# Minibinder design review: the *Toxoplasma gondii* outer-arm dynein gamma chain

The target was the flagellar outer-arm dynein gamma chain of *Toxoplasma gondii*, possibly a single domain of it. Its site was a long helical surface running from Glu20 to Tyr52, joined by a patch from Ile109 to Phe117. A 94-residue minibinder lay along it with two helices. All structures were computer models, and all binding effects were predicted from them rather than measured.

Target sequence: MYNLLDRYLPSNVTLTDKDEHDQRLMLRSSWLRLLEDAQTCQDNLIGMQTEYKRELIVNINSFKADVKQFRDDFEKNGPAALGIAPREAVERVRRFKEECEMRTRKQEIYYAGEDLFGFPHQSYPELDQTKKEISHLTLLYDLYVQTFKSLPG

Starting binder: DDDDDDDDDDDDKYKRLKKFKKLYKKFAREFMKLKKDIKILKKLMKEYKDASDNGDDDEGHNLMYDAIKLLKKINKQRKKISKILDEIEEVLDS

Structure prediction before any mutation:
């Protein structure tokens, strides 16, 4: 029932003996109510932080497994597989580069979550290695396309 | 040279009134800022719950970051306003 009928404290203040007393009571009552509201918000946010931390840990562990599966897929079906045509290899480099960039963005989200709560950053060596290999292959196949695209046939 | 009672008491009362009016204006400004920030925090927490329910991890992280940052600001503001109120009480008790 008690809303602070004015969300606004009076901007004009007059000081008589009665006004001083009334202003003191109003300030104290308004302040106590605002403190209770702030405390309720803080308690709710602490609960939400706890849930966020639990979900972060689950998602990071799932992402570790996804990165290992991505590396395995890259080794088996990537652009360095034997017996594929150069045009197929170029297309595979493009596809795996996009998948690698998606995972890099996801890694950055989890790093931000870890920073928020002071957790150490998890390492993803399979992603790091795959990024290096894709970078090298991108340069190689860009050179191949530039050098040989003008040739007949 | 006149003295003592009424002139001195009137000057002190006027100085107290002037100081109280300055402090009250400062308190009112900071109180309204804090009230606004609490309202914004409530909105961020509601939006976080919605983003979490929808599985939007990117938005959920950004909202959680903003909410924690705003709570830190709110806690600093609470301390600042508490100090202003203490100064007001000192003026009223002097």

Each variant was built on the incumbent, the best design so far, and compared with it. All substitutions were in the binder.

## 1. M45Y, H61L, D93W

Where M45Y, H61L and D93W were made, predicted affinity slipped. In helix 1, the binder's Met45 had nestled among target Cys41, Asn44, Leu45 and Met48; tyrosine kept only Asn44 and Met48. In helix 2, Leu61 reached target Ile109 but lost histidine's hydrogen bond to target Tyr52, while Trp93 gave up a salt bridge to target Arg24. Any of these losses could have contributed.

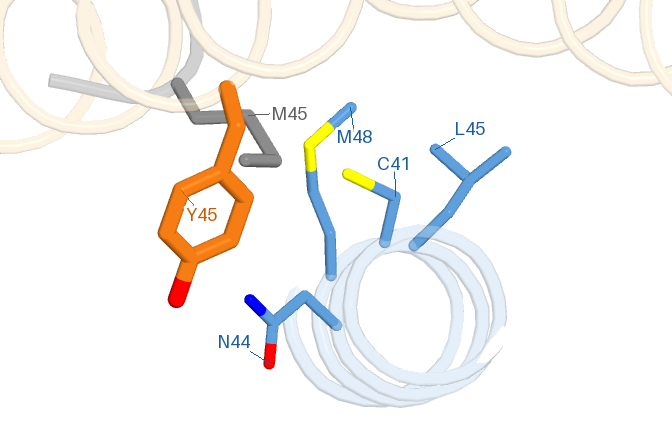
M45Y beside target Cys41, Asn44, Leu45 and Met48, with the old side chain gray, the new one orange and target residues blue. In every panel, a dashed line is a polar contact in that particular model; some don't hold up in repeat predictions, and the text doesn't count them.

## 2. K13H, F31Y, S82I

Variant K13H/F31Y/S82I behaved in the model as a binder equivalent to the incumbent. The binder's Phe31 had rested against target Ser30, Trp31 and Leu34. Tyrosine lost Trp31 but hydrogen-bonded to the Ser30 backbone, possibly an even trade. Neither His13 nor Ile82 engaged the target consistently.

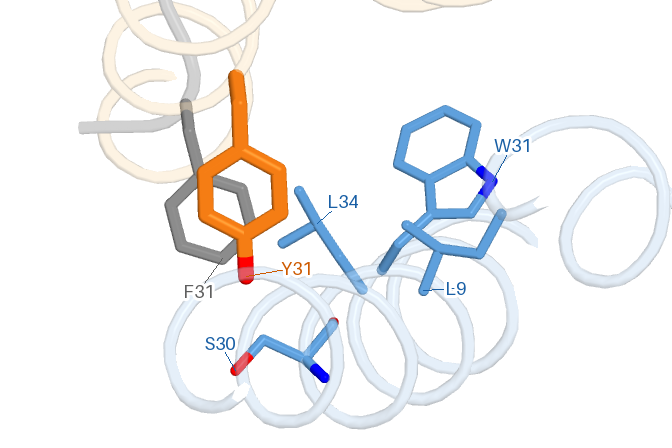
F31Y with target Leu9, Ser30, Trp31 and Leu34.

## 3. Y24F, Y48D, D58L

Y24F, Y48D and D58L rendered the binder far less potent in predicted binding. Phe24 kept target Leu27 and added Tyr8, whereas Leu58 only grazed target Ile109. Asp48 replaced ring packing against target Tyr52 with a hydrogen bond and put a charge beside target Met48, a plausible but unisolated cost. The binder's Ile68 also lost target Phe117.

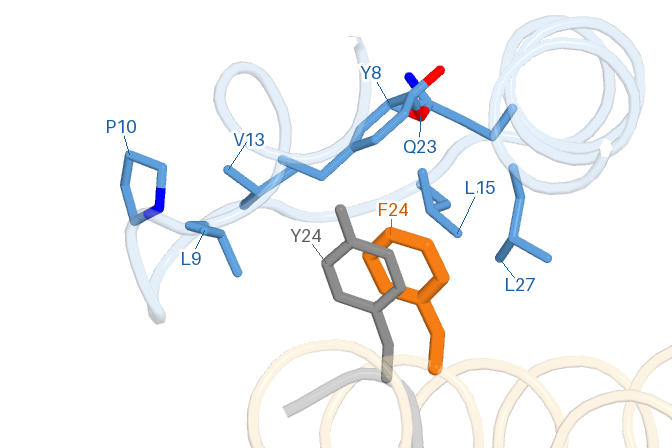
Y24F with target Tyr8, Leu15, Gln23, Leu27 and nearby residues.

## 4. R16Q, A28L, K35R

The predicted change in binding for R16Q, A28L and K35R was negligible. Gln16 dropped the salt bridge to target Glu20, suggesting that this pair near the end of the site mattered little. Position 28 stayed out of contact, and Arg35 leaned on target Leu34 as lysine had.

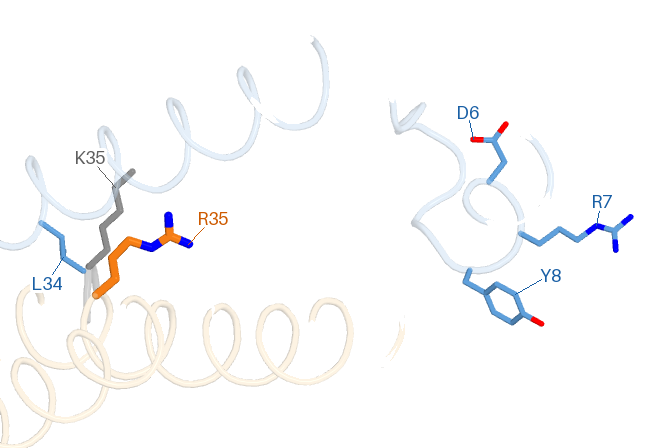
K35R with target Asp6, Arg7, Tyr8 and Leu34.

## 5. K35D, R78M

The K35D and R78M substitutions spared predicted affinity, although the binder shifted on the target. Asp35 kept target Leu34 and formed a salt bridge with target Arg33. In helix 2, Arg78 had spanned target Trp31, Leu35 and Ala38, while methionine touched only Ala38. The gain and loss may have cancelled.

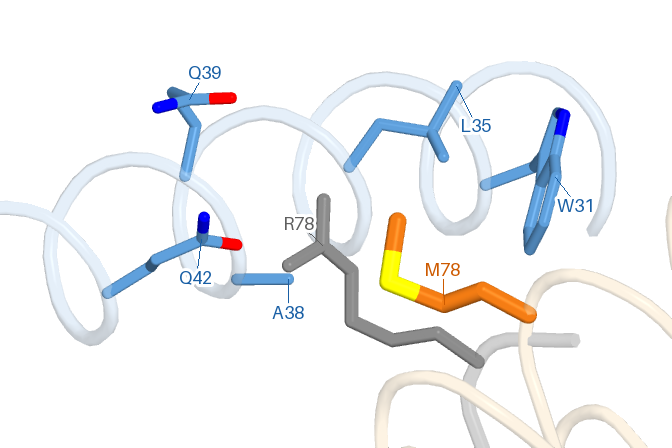
R78M with target Trp31, Leu35, Ala38, Gln39 and Gln42.

## 6. M45F, Y65L

With M45F and Y65L in place, modelled affinity fell. Phe45 retained all of methionine's partners, and Leu65 sat more firmly against target Leu116, so the direct contacts did not explain the decline. Nearby, binder Ala67 lost target Leu45, as it had with Tyr45, and binder Ile68 exchanged target Phe117 for Leu45. A rigid ring at position 45 may have disturbed the seating of helix 2.

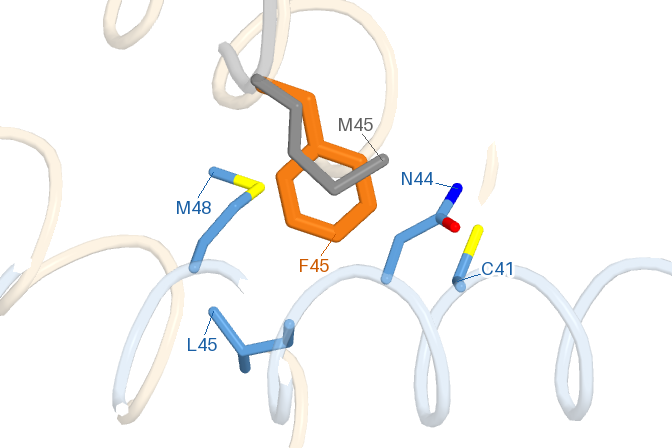
M45F with target Cys41, Asn44, Leu45 and Met48.

## 7. F27D, M45S

Variant F27D/M45S was predicted to be a severely compromised binder. Asp27 abandoned the contact that phenylalanine had made with target Leu27, and Ser45 reached only target Met48. Replacing large hydrophobic side chains with short polar ones probably left both patches poorly covered, though their shares could not be separated.

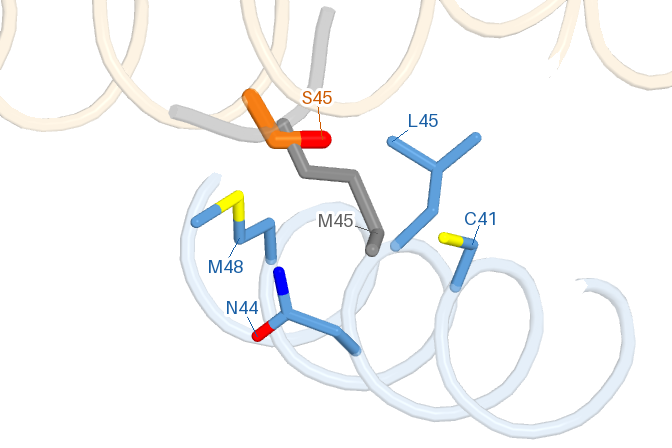
M45S with target Cys41, Asn44, Leu45 and Met48.

## 8. F20Y, L41V, S52Y

F20Y, L41V and S52Y left the binder less potent in the prediction. Tyr20 lost a faint contact with target Gln23, while Val41 settled against target Cys41 and the binder's new Tyr52 against target Glu55. These local changes offered no clear cause, but binder Ile68 again parted from target Phe117.

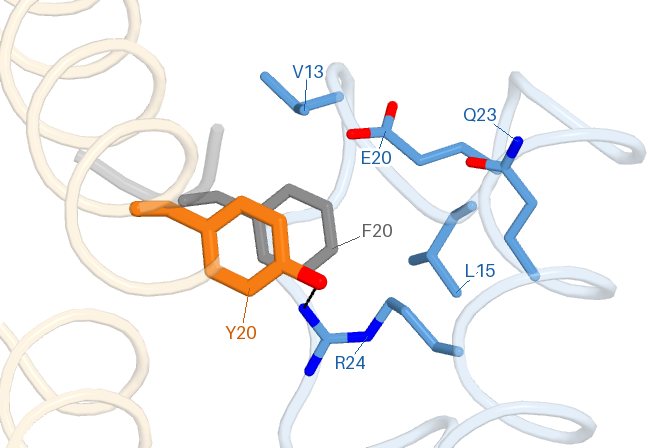
F20Y with target Val13, Leu15, Glu20, Gln23 and Arg24.

## 9. K15R, H61V

For K15R and H61V, the computed change in binding was an increase. Position 15 made no lasting contact before or after, which pointed to Val61 without isolating it. Valine kept target Ala112 and gave up the hydrogen bond to target Tyr52. A compact nonpolar side chain may have suited this largely hydrophobic patch better than histidine. Leucine here had accompanied a decline, but alongside changes at positions 45 and 93. Both substitutions were carried forward in the new incumbent.

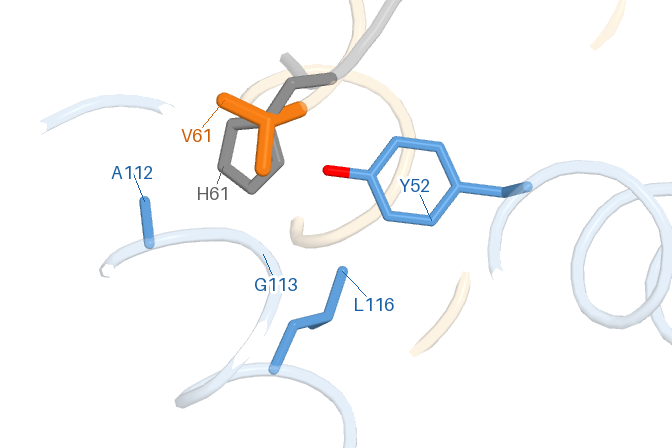
H61V with target Tyr52, Ala112, Gly113 and Leu116.

## 10. K42H, M64N, S82M

The K42H, M64N and S82M substitutions sharply compromised predicted affinity, and the binder docked differently. Its Met64 had linked target Met48, Gln49, Tyr52 and Leu116; asparagine offered only a hydrogen bond to Tyr52. His42 lost the salt bridge to target Asp37 and the contact with Cys41, meeting Met48 instead. Met82 found no stable partner. Losing methionine's central packing plausibly unseated the binder.

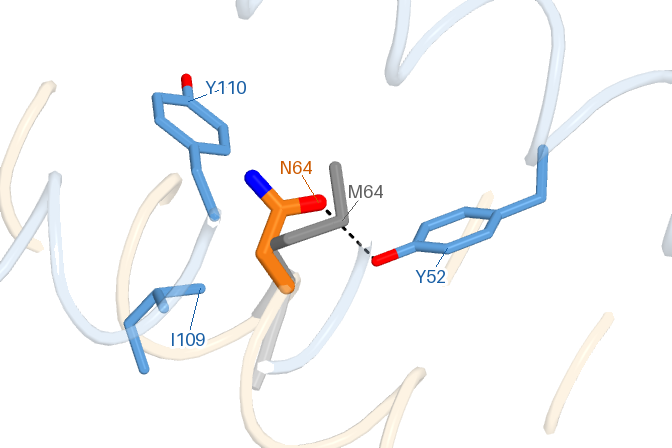
M64N with target Tyr52, Ile109 and Tyr110, the old binder superimposed on the new pose.

## 11. I74H, L92I

Where I74H and L92I were introduced, expected affinity was preserved. His74 made firmer contact with target Ala38 than isoleucine had. Near the end of helix 2, Ile92 kept target Arg24 but lost Glu20. Both changes were modest and apparently tolerated, and the incumbent stood.

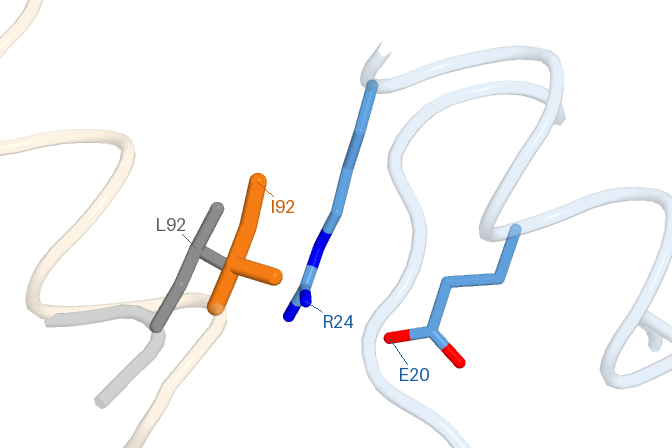
L92I with target Glu20 and Arg24.

## 12. M64S, D93E

Variant M64S/D93E behaved as a far weaker binder in the model and adopted another pose. Ser64 hydrogen-bonded to target Tyr52 but lost methionine's packing, and Glu93 did not keep the salt bridge to target Arg24. Together with variant 10, this suggested that polar bonds could not replace hydrophobic bulk at position 64, although neither variant changed it alone.

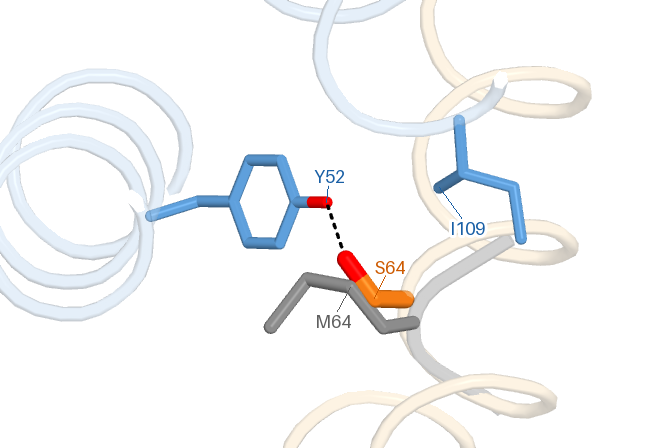
M64S with target Tyr52 and Ile109, the old binder superimposed on the new pose.

## 13. G60M, A67M, I81T

G60M, A67M and I81T rendered the binder more potent in predicted binding. Ala67 had touched only target Leu45, whereas methionine reached Met48 as well, plausibly filling space in the hydrophobic center. Met60 brushed target Glu55, and replacing glycine may have steadied helix 2. Thr81 kept target Trp31. Elsewhere, binder Leu85 gained target Leu27, while binder Tyr48 and Lys49 lost target Tyr52 and Met48, respectively. No single substitution could be credited, and all three passed into the new incumbent.

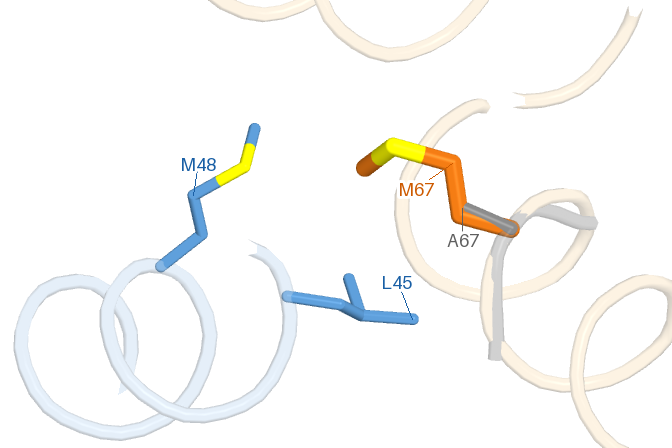
A67M with target Leu45 and Met48.

## 14. Y14R, L17A, K35E

Y14R, L17A and K35E produced essentially no change in computed binding. Position 14 remained clear of the target, and Ala17 only skimmed target Leu15. Glu35 kept target Leu34, as lysine, arginine and aspartate had, so charge seemed unimportant there.

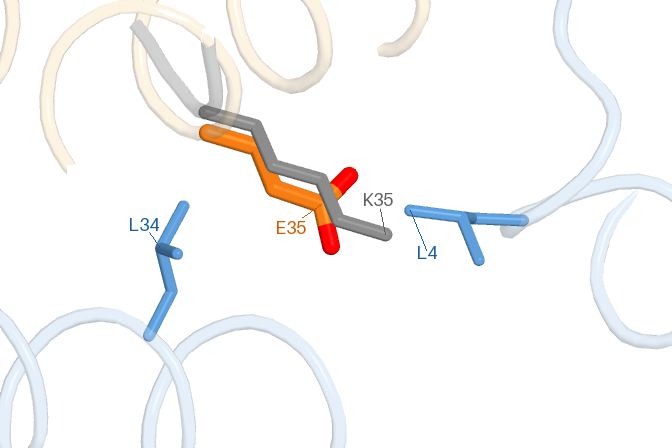
K35E with target Leu4 and Leu34.

## 15. R16Y, I38W, S82M

The R16Y, I38W and S82M substitutions greatly reduced predicted affinity. The binder's Ile38 had fitted against target Leu34 and Ala38; tryptophan met Asp37 and Cys41 instead, perhaps because it was too large for the original space. Binder Lys35 lost target Leu34, and binder Ile68 lost target Phe117. Tyr16 replaced the salt bridge to target Glu20 with a hydrogen bond, and Met82 kept target Trp31. Trp38 was the likeliest cause, though it was not tested alone.

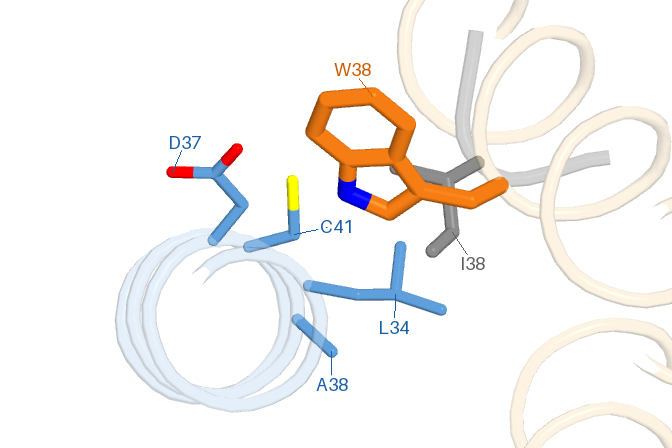
I38W with target Leu34, Asp37, Ala38 and Cys41.

## The resulting design

The best design was variant 13, carrying K15R, G60M, H61V, A67M and I81T. It was predicted to bind far better than the starting design, and its interface was modelled with confidence.

Final binder: DDDDDDDDDDDDKYRRLKKFKKLYKKFAREFMKLKKDIKILKKLMKEYKDASDNGDDDEMVNLMYDMIKLLKKINKQRKKTSKILDEIEEVLDS

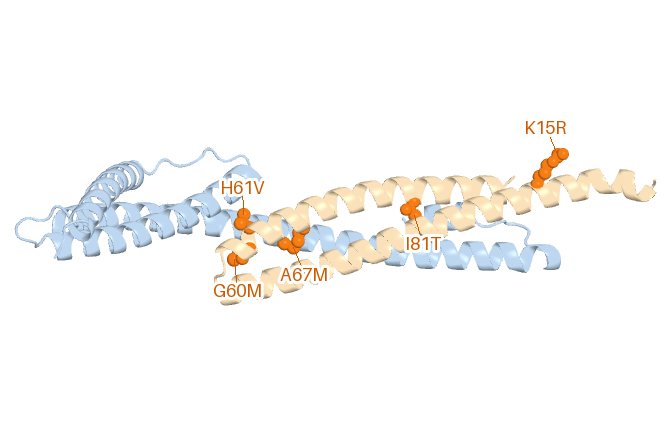
The final complex, with the target pale blue, the binder pale orange and side chains that differ from the start as orange spheres.

## What the target favored

The predictions favored flexible hydrophobic side chains at the center: binder Met45, Met64 and Met67 around target Leu45 and Met48, with compact Val61 against target Tyr52 and Ala112. Binder Ile68 covered target Leu116 and Phe117, and every variant that lost its Phe117 contact was predicted to bind worse. Farther along, the binder's aromatic residues 24, 27 and 31 and aliphatic Leu34, Ile38 and Leu85 covered target Leu27, Trp31, Leu34 and Ala38.

Binder Lys42, Glu89 and Asp93 paired with target Asp37, Arg28 and Arg24, though their separate value was not established. Position 35 accepted either charge, and the salt bridge from position 16 appeared dispensable.

Since substitutions always came in groups, the cautions remained inferences. The predictions disfavored short polar residues at binder positions 27, 45, 48 and 64, aromatic rings at 45 and tryptophan at 38. New hydrogen bonds did not appear to repay lost hydrophobic packing at the center.